An exposed arginine, ringed by binder side chains, marks this site on a P-loop containing nucleoside triphosphate hydrolase from Homburgvirus. The binder is a 66-residue minibinder. All structures and binding effects here are computed, not measured.

Target: MKYPSIAIIGKSRTGKSTIAEFIASYTGNHHMGFGKAMKDEFHRTFPDIPRTPKPREEYIKYGQAMREIDEDVWVKKLSAQMPVGSVGVVIDDVRQENELDFCIRGGMLIIQVVCDDDIALKRAEHLGEDLEINNELDVVFDGKDIPIDAVITNNGRSYTEVYDQILDLLESWKKDEFPRDK

Starting binder: MSEDERRIREIAAELVEKYAPGFDNPQVQHRFGRELRRRLRARGLFSAEIGAIVIEVMQERAAALR

Predicted starting complex, target first:
């Protein structure tokens, strides 16, 4: 195995998925997710409900109801689906504290994707942007002292700048040189 | 169980015994995860199933403490 499993956290709905797909393609790791595990279990339970059109309300209801019975249900389902062998995973839909705990305890690299605060602040200056930003910037982990191995900045300027940061991270892992040890 | 899985379980069990009492503290969890990753990397023992193995080891420890 050349590369560790990687968990991606952050508020960007489109940046994390793209970064996850790049990491999976580059490393050979499997792109997996807690939400995908839930959807797979949903359709196993309700095989007559089609995946298209997407049954969004049913996914939400099912996922929440199962968590009310066992708060760890989706961690357990994803854990049971982990591939056997020397290939890792990339997870980009960590939204719950127990999901993050699973990733940390599994020795995954925890990567945070952020947007430049100056860009976000300039947009918020004008009016009402704080309300929109707060809603879009899901802060499930806000106020938590979250152990982050690396930060990737994605300001939307170019794919090359984001991918170069990812490649530098993966080279640091190969050399066992992480600055986060301070 | 493969030889690699057995070795992963041994390392995980040692580290869980050392760190699990403090897992309510995120800094303890992070120290555990980094040490686990580093020790497994040093031995070429790295797989997708490590998180699942850690869960099993923690459950076994909890059961043994009863």
């Amino acid at each position: 195995m050349k590369y560790p499993s990687i968990a991606i956290i952050g508020k960007s709905r489109t940046g994390k998925s793209t970064i996850a797909e790049f990491i999976a393609s580059y490393t050979g790791n499997h792109h997996m997710g807690f939400g995908k595990a839930m959807k797979d279990e949903f359709h196993r339970t309700f095989p007559d409900i089609p995946r298209t059109p997407k049954p969004r309300e049913e996914y939400i209801k099912y996922g929440q109801a199962m968590r009310e019975i066992d708060e760890d249900v989706w961690v357990k389902k994803l854990s049971a689906q982990m591939p056997v062998g020397s290939v890792g995973v990339v997870i980009d839909d960590v939204r719950q504290e127990n999901e993050l705990d699973f990733c940390i305890r599994g020795g995954m690299l925890i990567i945070q994707v952020v947007c430049d605060d100056d860009i976000a602040l300039k947009r918020a200056e004008h009016l009402g942007e704080d309300l929109e930003i707060n809603n879009e910037l899901d802060v499930v982990f806000d106020g938590k002292d979250i152990p982050i191995d690396a930060v990737i900045t994605n300001n939307g300027r170019s794919y090359t700048e984001v991918y170069d940061q990812i490649l530098d991270l993966l080279e640091s892992w190969k050399k066992d040189e992480f600055p986060r040890d301070k | 169980m493969s030889e690699d899985e057995r070795r992963i379980r041994e390392i995980a069990a040692e580290l869980v015994e050392k760190y699990a009492p403090g897992f309510d503290n995120p800094q303890v969890q992070h120290r555990f995860g980094r040490e686990l990753r580093r020790r497994l990397r040093a031995r070429g023992l790295f797989s997708a199933e490590i998180g699942a193995i850690v869960i099993e080891v923690m459950q076994e420890r909890a059961a043994a403490l009863r």

That arginine is the target's R105. Each variant mutates the parent sequence, meaning the best binder so far.

What does E49→A do in binder helix 3?

Prediction: It is predicted to strengthen binding. The glutamate only grazes the target's M82–G85 loop, and alanine stays near M82 and P83. Shedding a charge beside this largely nonpolar loop may help, though the pose also shifts, pairing binder R37 and R41 with target E177. A49 is carried forward.

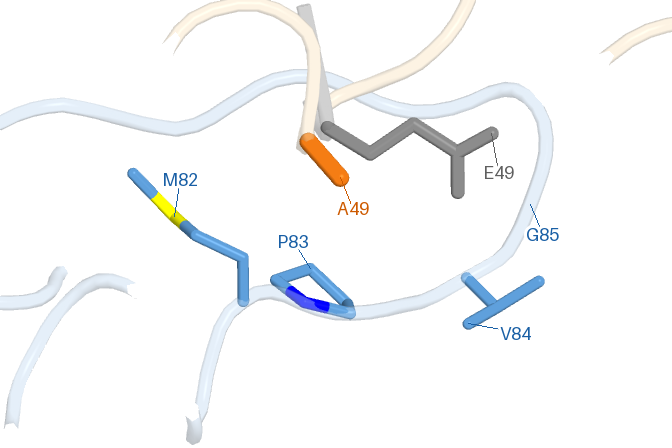
E49→A beside target M82, P83, V84 and G85, with the old side chain gray, the new one orange and target residues blue. Here and below, any dashes link polar atoms that lie close in one sampled model; some don't hold up in repeat predictions, and the text doesn't count them.

How does Q29→M in helix 2 fare?

Prediction: Modelled binding weakens sharply. Glutamine hydrogen-bonds to target D101 and rests against I104 and R105, whereas the variant cannot be placed reliably. Methionine has similar reach but no amide, which may suit these charged neighbors poorly.

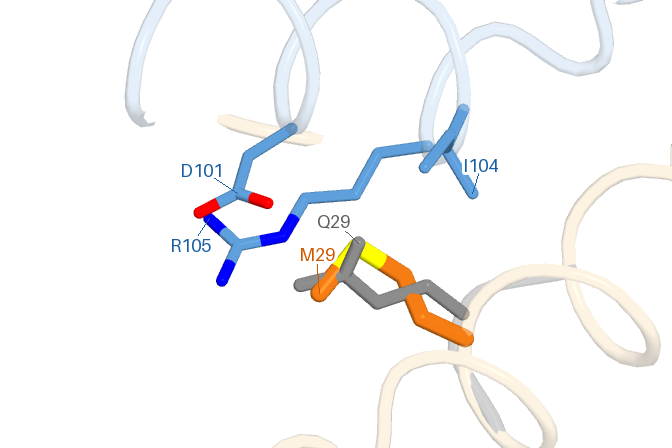
Q29→M with target D101, I104 and R105.

What about Q29→Y together with F32→Y, both in helix 2?

Prediction: The pair is predicted to weaken binding greatly, and no dependable pose emerges. Binder Q29 loses its amide, while F32, which lies against target R105, gains a hydroxyl that may be hard to accommodate. Either mutation could be responsible.

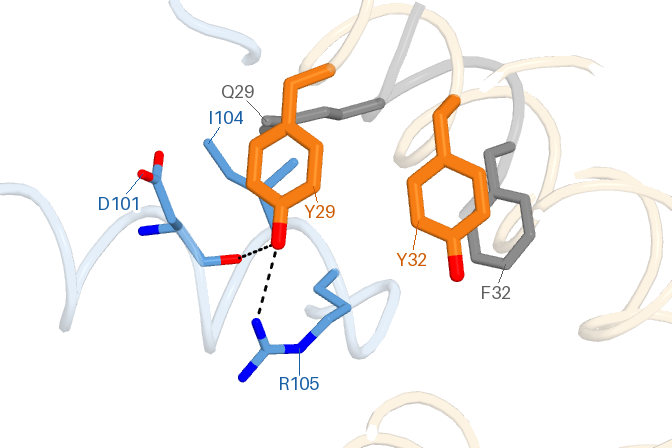
Q29→Y and F32→Y with target D101, I104 and R105.

What follows from A48→L, in the loop before helix 3, plus I50→H within that helix?

Prediction: Much weaker binding is expected. In the parent sequence, A48 lightly contacts target residues including P83, V87 and G88, and I50 covers target G106. Leucine may crowd the loop, or histidine may be too polar, but the variant's placement is too uncertain to tell.

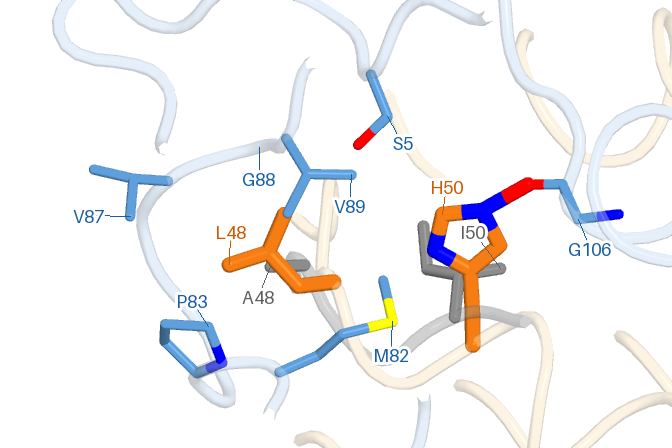
A48→L and I50→H with target P83, V87, G88 and G106.

How does G51→P, early in helix 3, affect binding?

Prediction: It is predicted to strengthen binding. Glycine scarcely reaches target F102 and G106, while proline sits against both. Its ring probably fills a nonpolar gap, and a helix's first turn tolerates proline well. P51 joins the parent sequence.

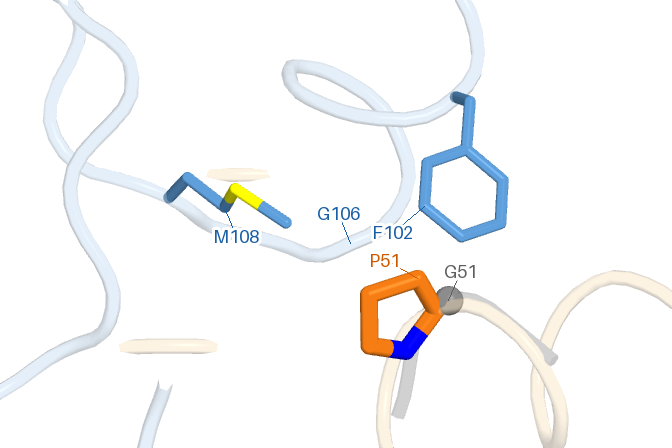
G51→P with target F102, G106 and M108.

What happens with F46→G, in the loop between helices 2 and 3?

Prediction: Computed binding falls steeply. The phenyl ring lies against target K2, Y3 and W173; glycine merely brushes M1, G85 and S86. Losing the aromatic surface and loosening the loop are both plausible causes.

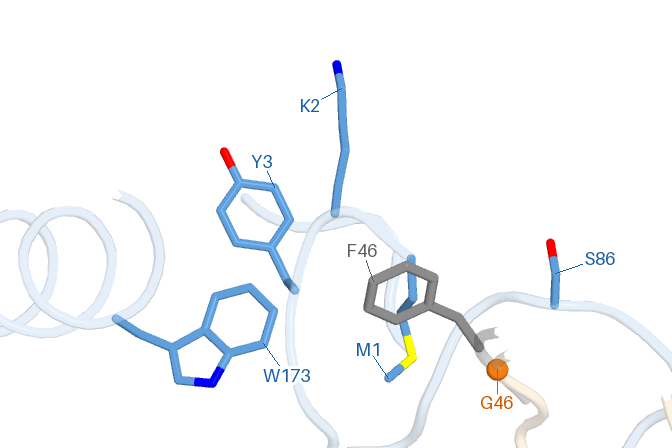
F46→G with target M1, K2, Y3, S86 and W173.

What does R34→Q do in helix 2?

Prediction: Binding is predicted to stay about level. Arginine sits near the like charge of target R180, and glutamine makes only faint contact with D149. Any repulsion relieved seems minor, and R34 stays.

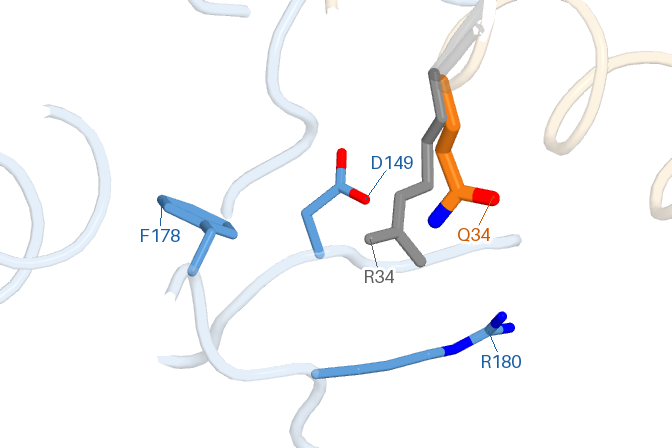
R34→Q with target D149, F178 and R180.

How does the loop mutation A48→S fare?

Prediction: It is predicted to weaken binding. Alanine now nestles against target M82, P83 and G88, with a backbone hydrogen bond to V87. Serine bonds to the P83 backbone, its own backbone switches to G85, and binder F46 loses target Y3. The hydroxyl may draw the loop out of a better arrangement.

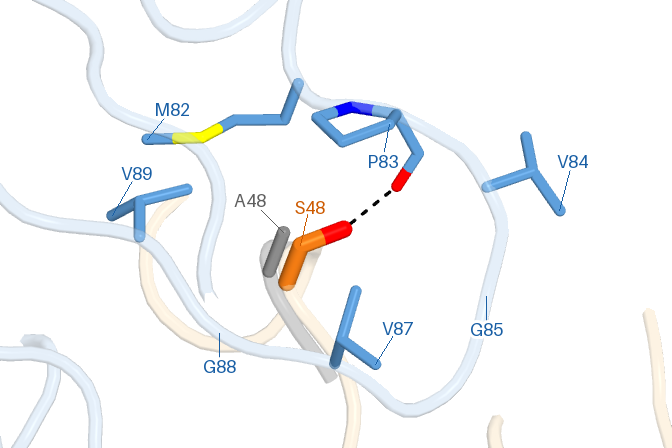
A48→S with target M82, P83, G85, V87 and G88.

What comes of F23→L, in the loop before helix 2, with P26→T in that helix?

Prediction: Together they are predicted to strengthen binding. Position 23 trades side-chain packing against target R105 for a backbone hydrogen bond to it, and threonine keeps proline's contact with target P147. The local backbone may settle more favorably, but neither mutation is tested alone. Both are kept.

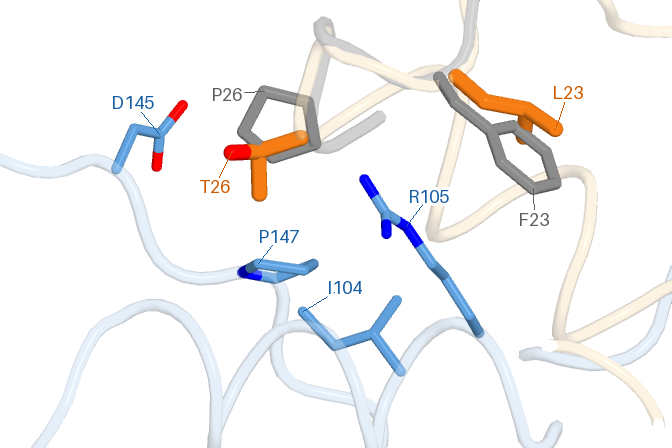
F23→L and P26→T with target I104, R105, D145 and P147.

And I55→M in helix 3?

Prediction: Modelled binding strengthens. Both side chains contact target F102, but flexible, unbranched methionine may fit the ring better. Elsewhere, binder E5 and A49 come to rest on target V84, while binder I50 eases off G106. M55 enters the parent sequence.

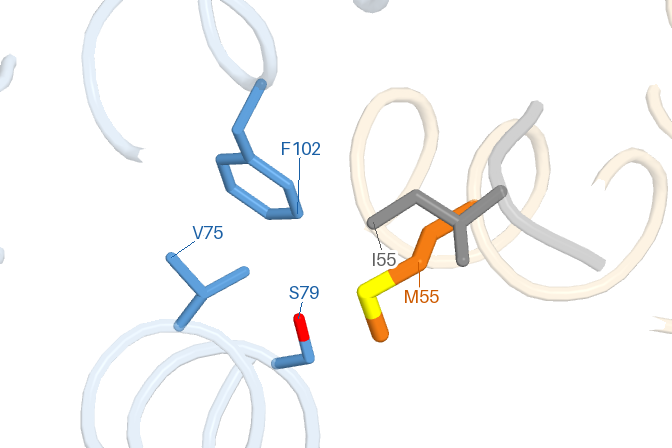
I55→M with target V75, S79 and F102.

What is the effect of H30→S in helix 2?

Prediction: Little change in binding is expected. Serine keeps histidine's contact with target P147 but drops its hydrogen bond to D149. Binder R37 gains a salt bridge to that aspartate, perhaps compensating. H30 remains.

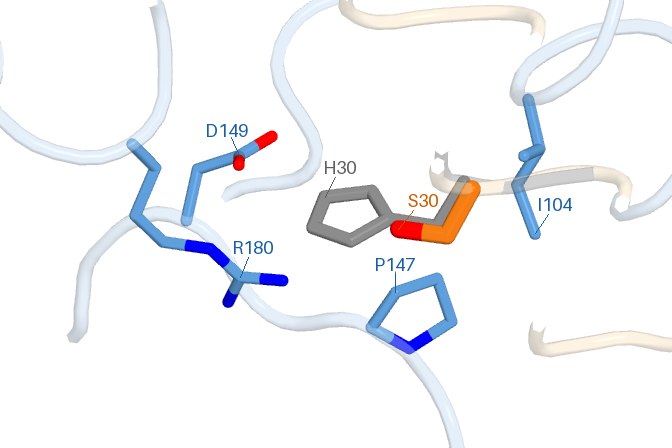
H30→S with target I104, P147, D149 and R180.

How do E5→Y in helix 1 and S47→K in the loop before helix 3 act together?

Prediction: They are predicted to weaken binding. Tyrosine gives up glutamate's contact with target V84 and finds no steady partner. Position 47 moves from skimming the target's P83–G88 stretch to skimming M1 and G85, and binder R37 loses target L109 and D181. The cost cannot be assigned to either mutation.

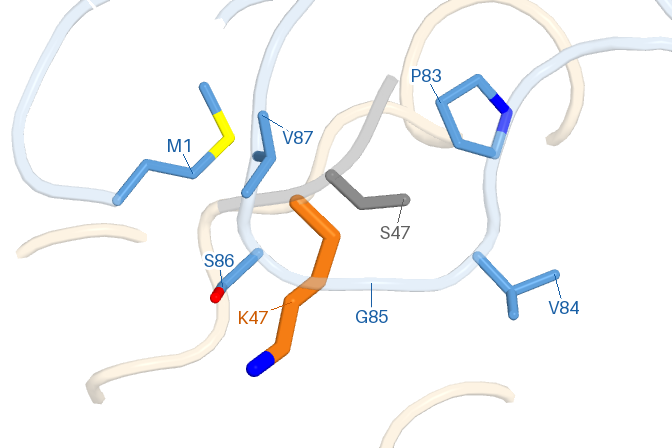
S47→K with target M1, P83, V84, G85 and V87.

What does V54→E do in helix 3?

Prediction: It is predicted to weaken binding severely, leaving no trustworthy pose. Valine lies against target R105. Glutamate might seem a natural partner for arginine, but this position probably needs nonpolar packing, and burying a carboxylate is costly.

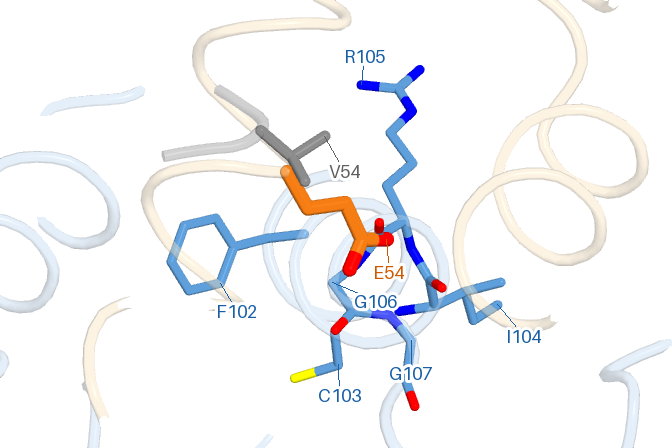
V54→E, laid onto the parent's pose, with target F102, R105 and G106.

What about H30→K in helix 2?

Prediction: Computed binding is essentially unchanged. Like serine, lysine keeps target P147 and lacks the hydrogen bond to D149. A nearby opposite charge does not guarantee a salt bridge, and the mutation is not kept.

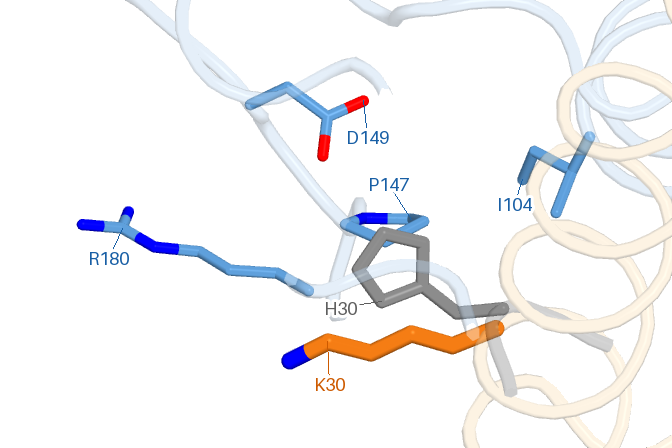
H30→K with target I104, P147, D149 and R180.

How does H30→V fare alongside R41→I, both in helix 2?

Prediction: Binding is expected to hold steady. Valine also retains target P147. Arginine's salt bridge to target D176 and hydrogen bond to the W173 backbone give way to isoleucine packing against W173, E177 and F178, possibly an even trade. Binder Q29 also loses its bond to target D101, so that bond alone seems unlikely to explain the earlier results at 29. The parent sequence stands.

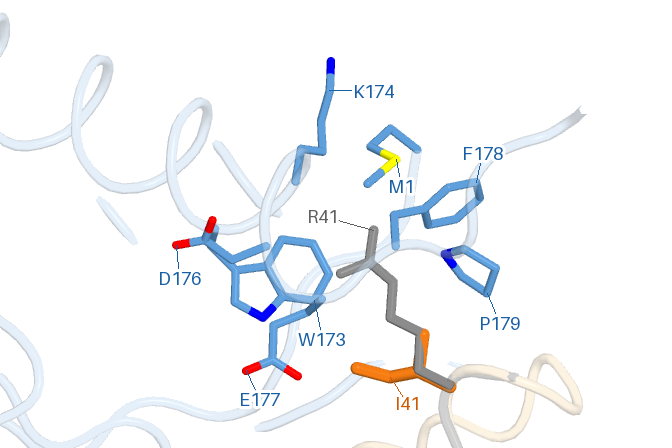
R41→I with target W173, D176, E177 and F178.

What happens with P51→D in helix 3?

Prediction: Far weaker binding is predicted, with no reliable placement of the binder. Proline fits against target F102, G106 and M108. Aspartate would probably bury a charge in this nonpolar patch, a penalty that neither proline nor glycine pays.

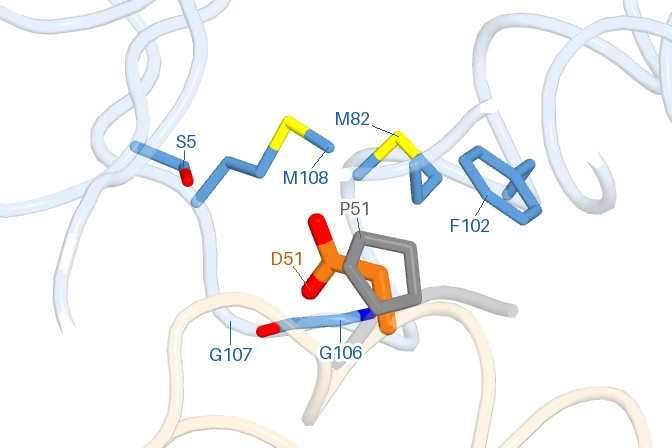
P51→D with target F102, G106 and M108.

What follows from A49→W with I50→S, both in helix 3?

Prediction: The pair is predicted to weaken binding markedly. Alanine had rested on target V84; in a shifted pose, tryptophan contacts G106 and K2. Position 50 leaves target G106 for glancing contacts around P83, and binder R34 and R37 lose target R180 and L109, respectively. Tryptophan's bulk may force the move, though serine could contribute.

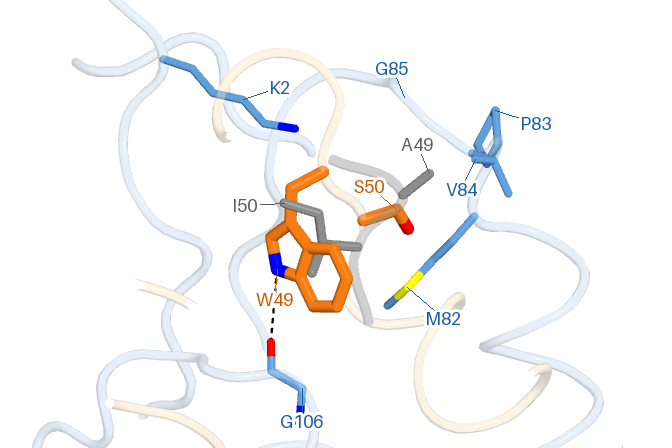
A49→W and I50→S, with the old binder laid onto the new pose, near target K2, P83, V84 and G106.

The best design carries F23→L, P26→T, E49→A, G51→P and I55→M, and is predicted to bind far more strongly than the start.

Final binder: MSEDERRIREIAAELVEKYAPGLDNTQVQHRFGRELRRRLRARGLFSAAIPAIVMEVMQERAAALR

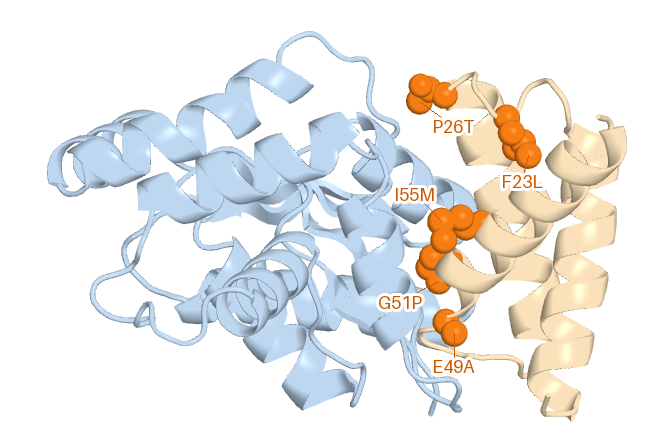
The final complex, with the target pale blue, the binder pale orange and side chains that differ from the start as orange spheres.

The predictions favor a snug nonpolar face over target F102, R105 and G106, with proline at binder position 51, valine at 54 and methionine at 55. Around target R105 they also favor glutamine at 29 and the L23/T26 pair, with F32 retained. Near the start of helix 3 they favor an aromatic ring at 46, against target Y3 and W173, and small alanines at 48 and 49, beside the target's M82–G88 loop. Binder positions 30 and 34 are tolerant, and 41 may be too. The changes to avoid are acidic side chains at 51 or 54, removal of the ring at 46, methionine at 29, a hydroxyl at 48 and, less certainly, bulk at 48 or 49.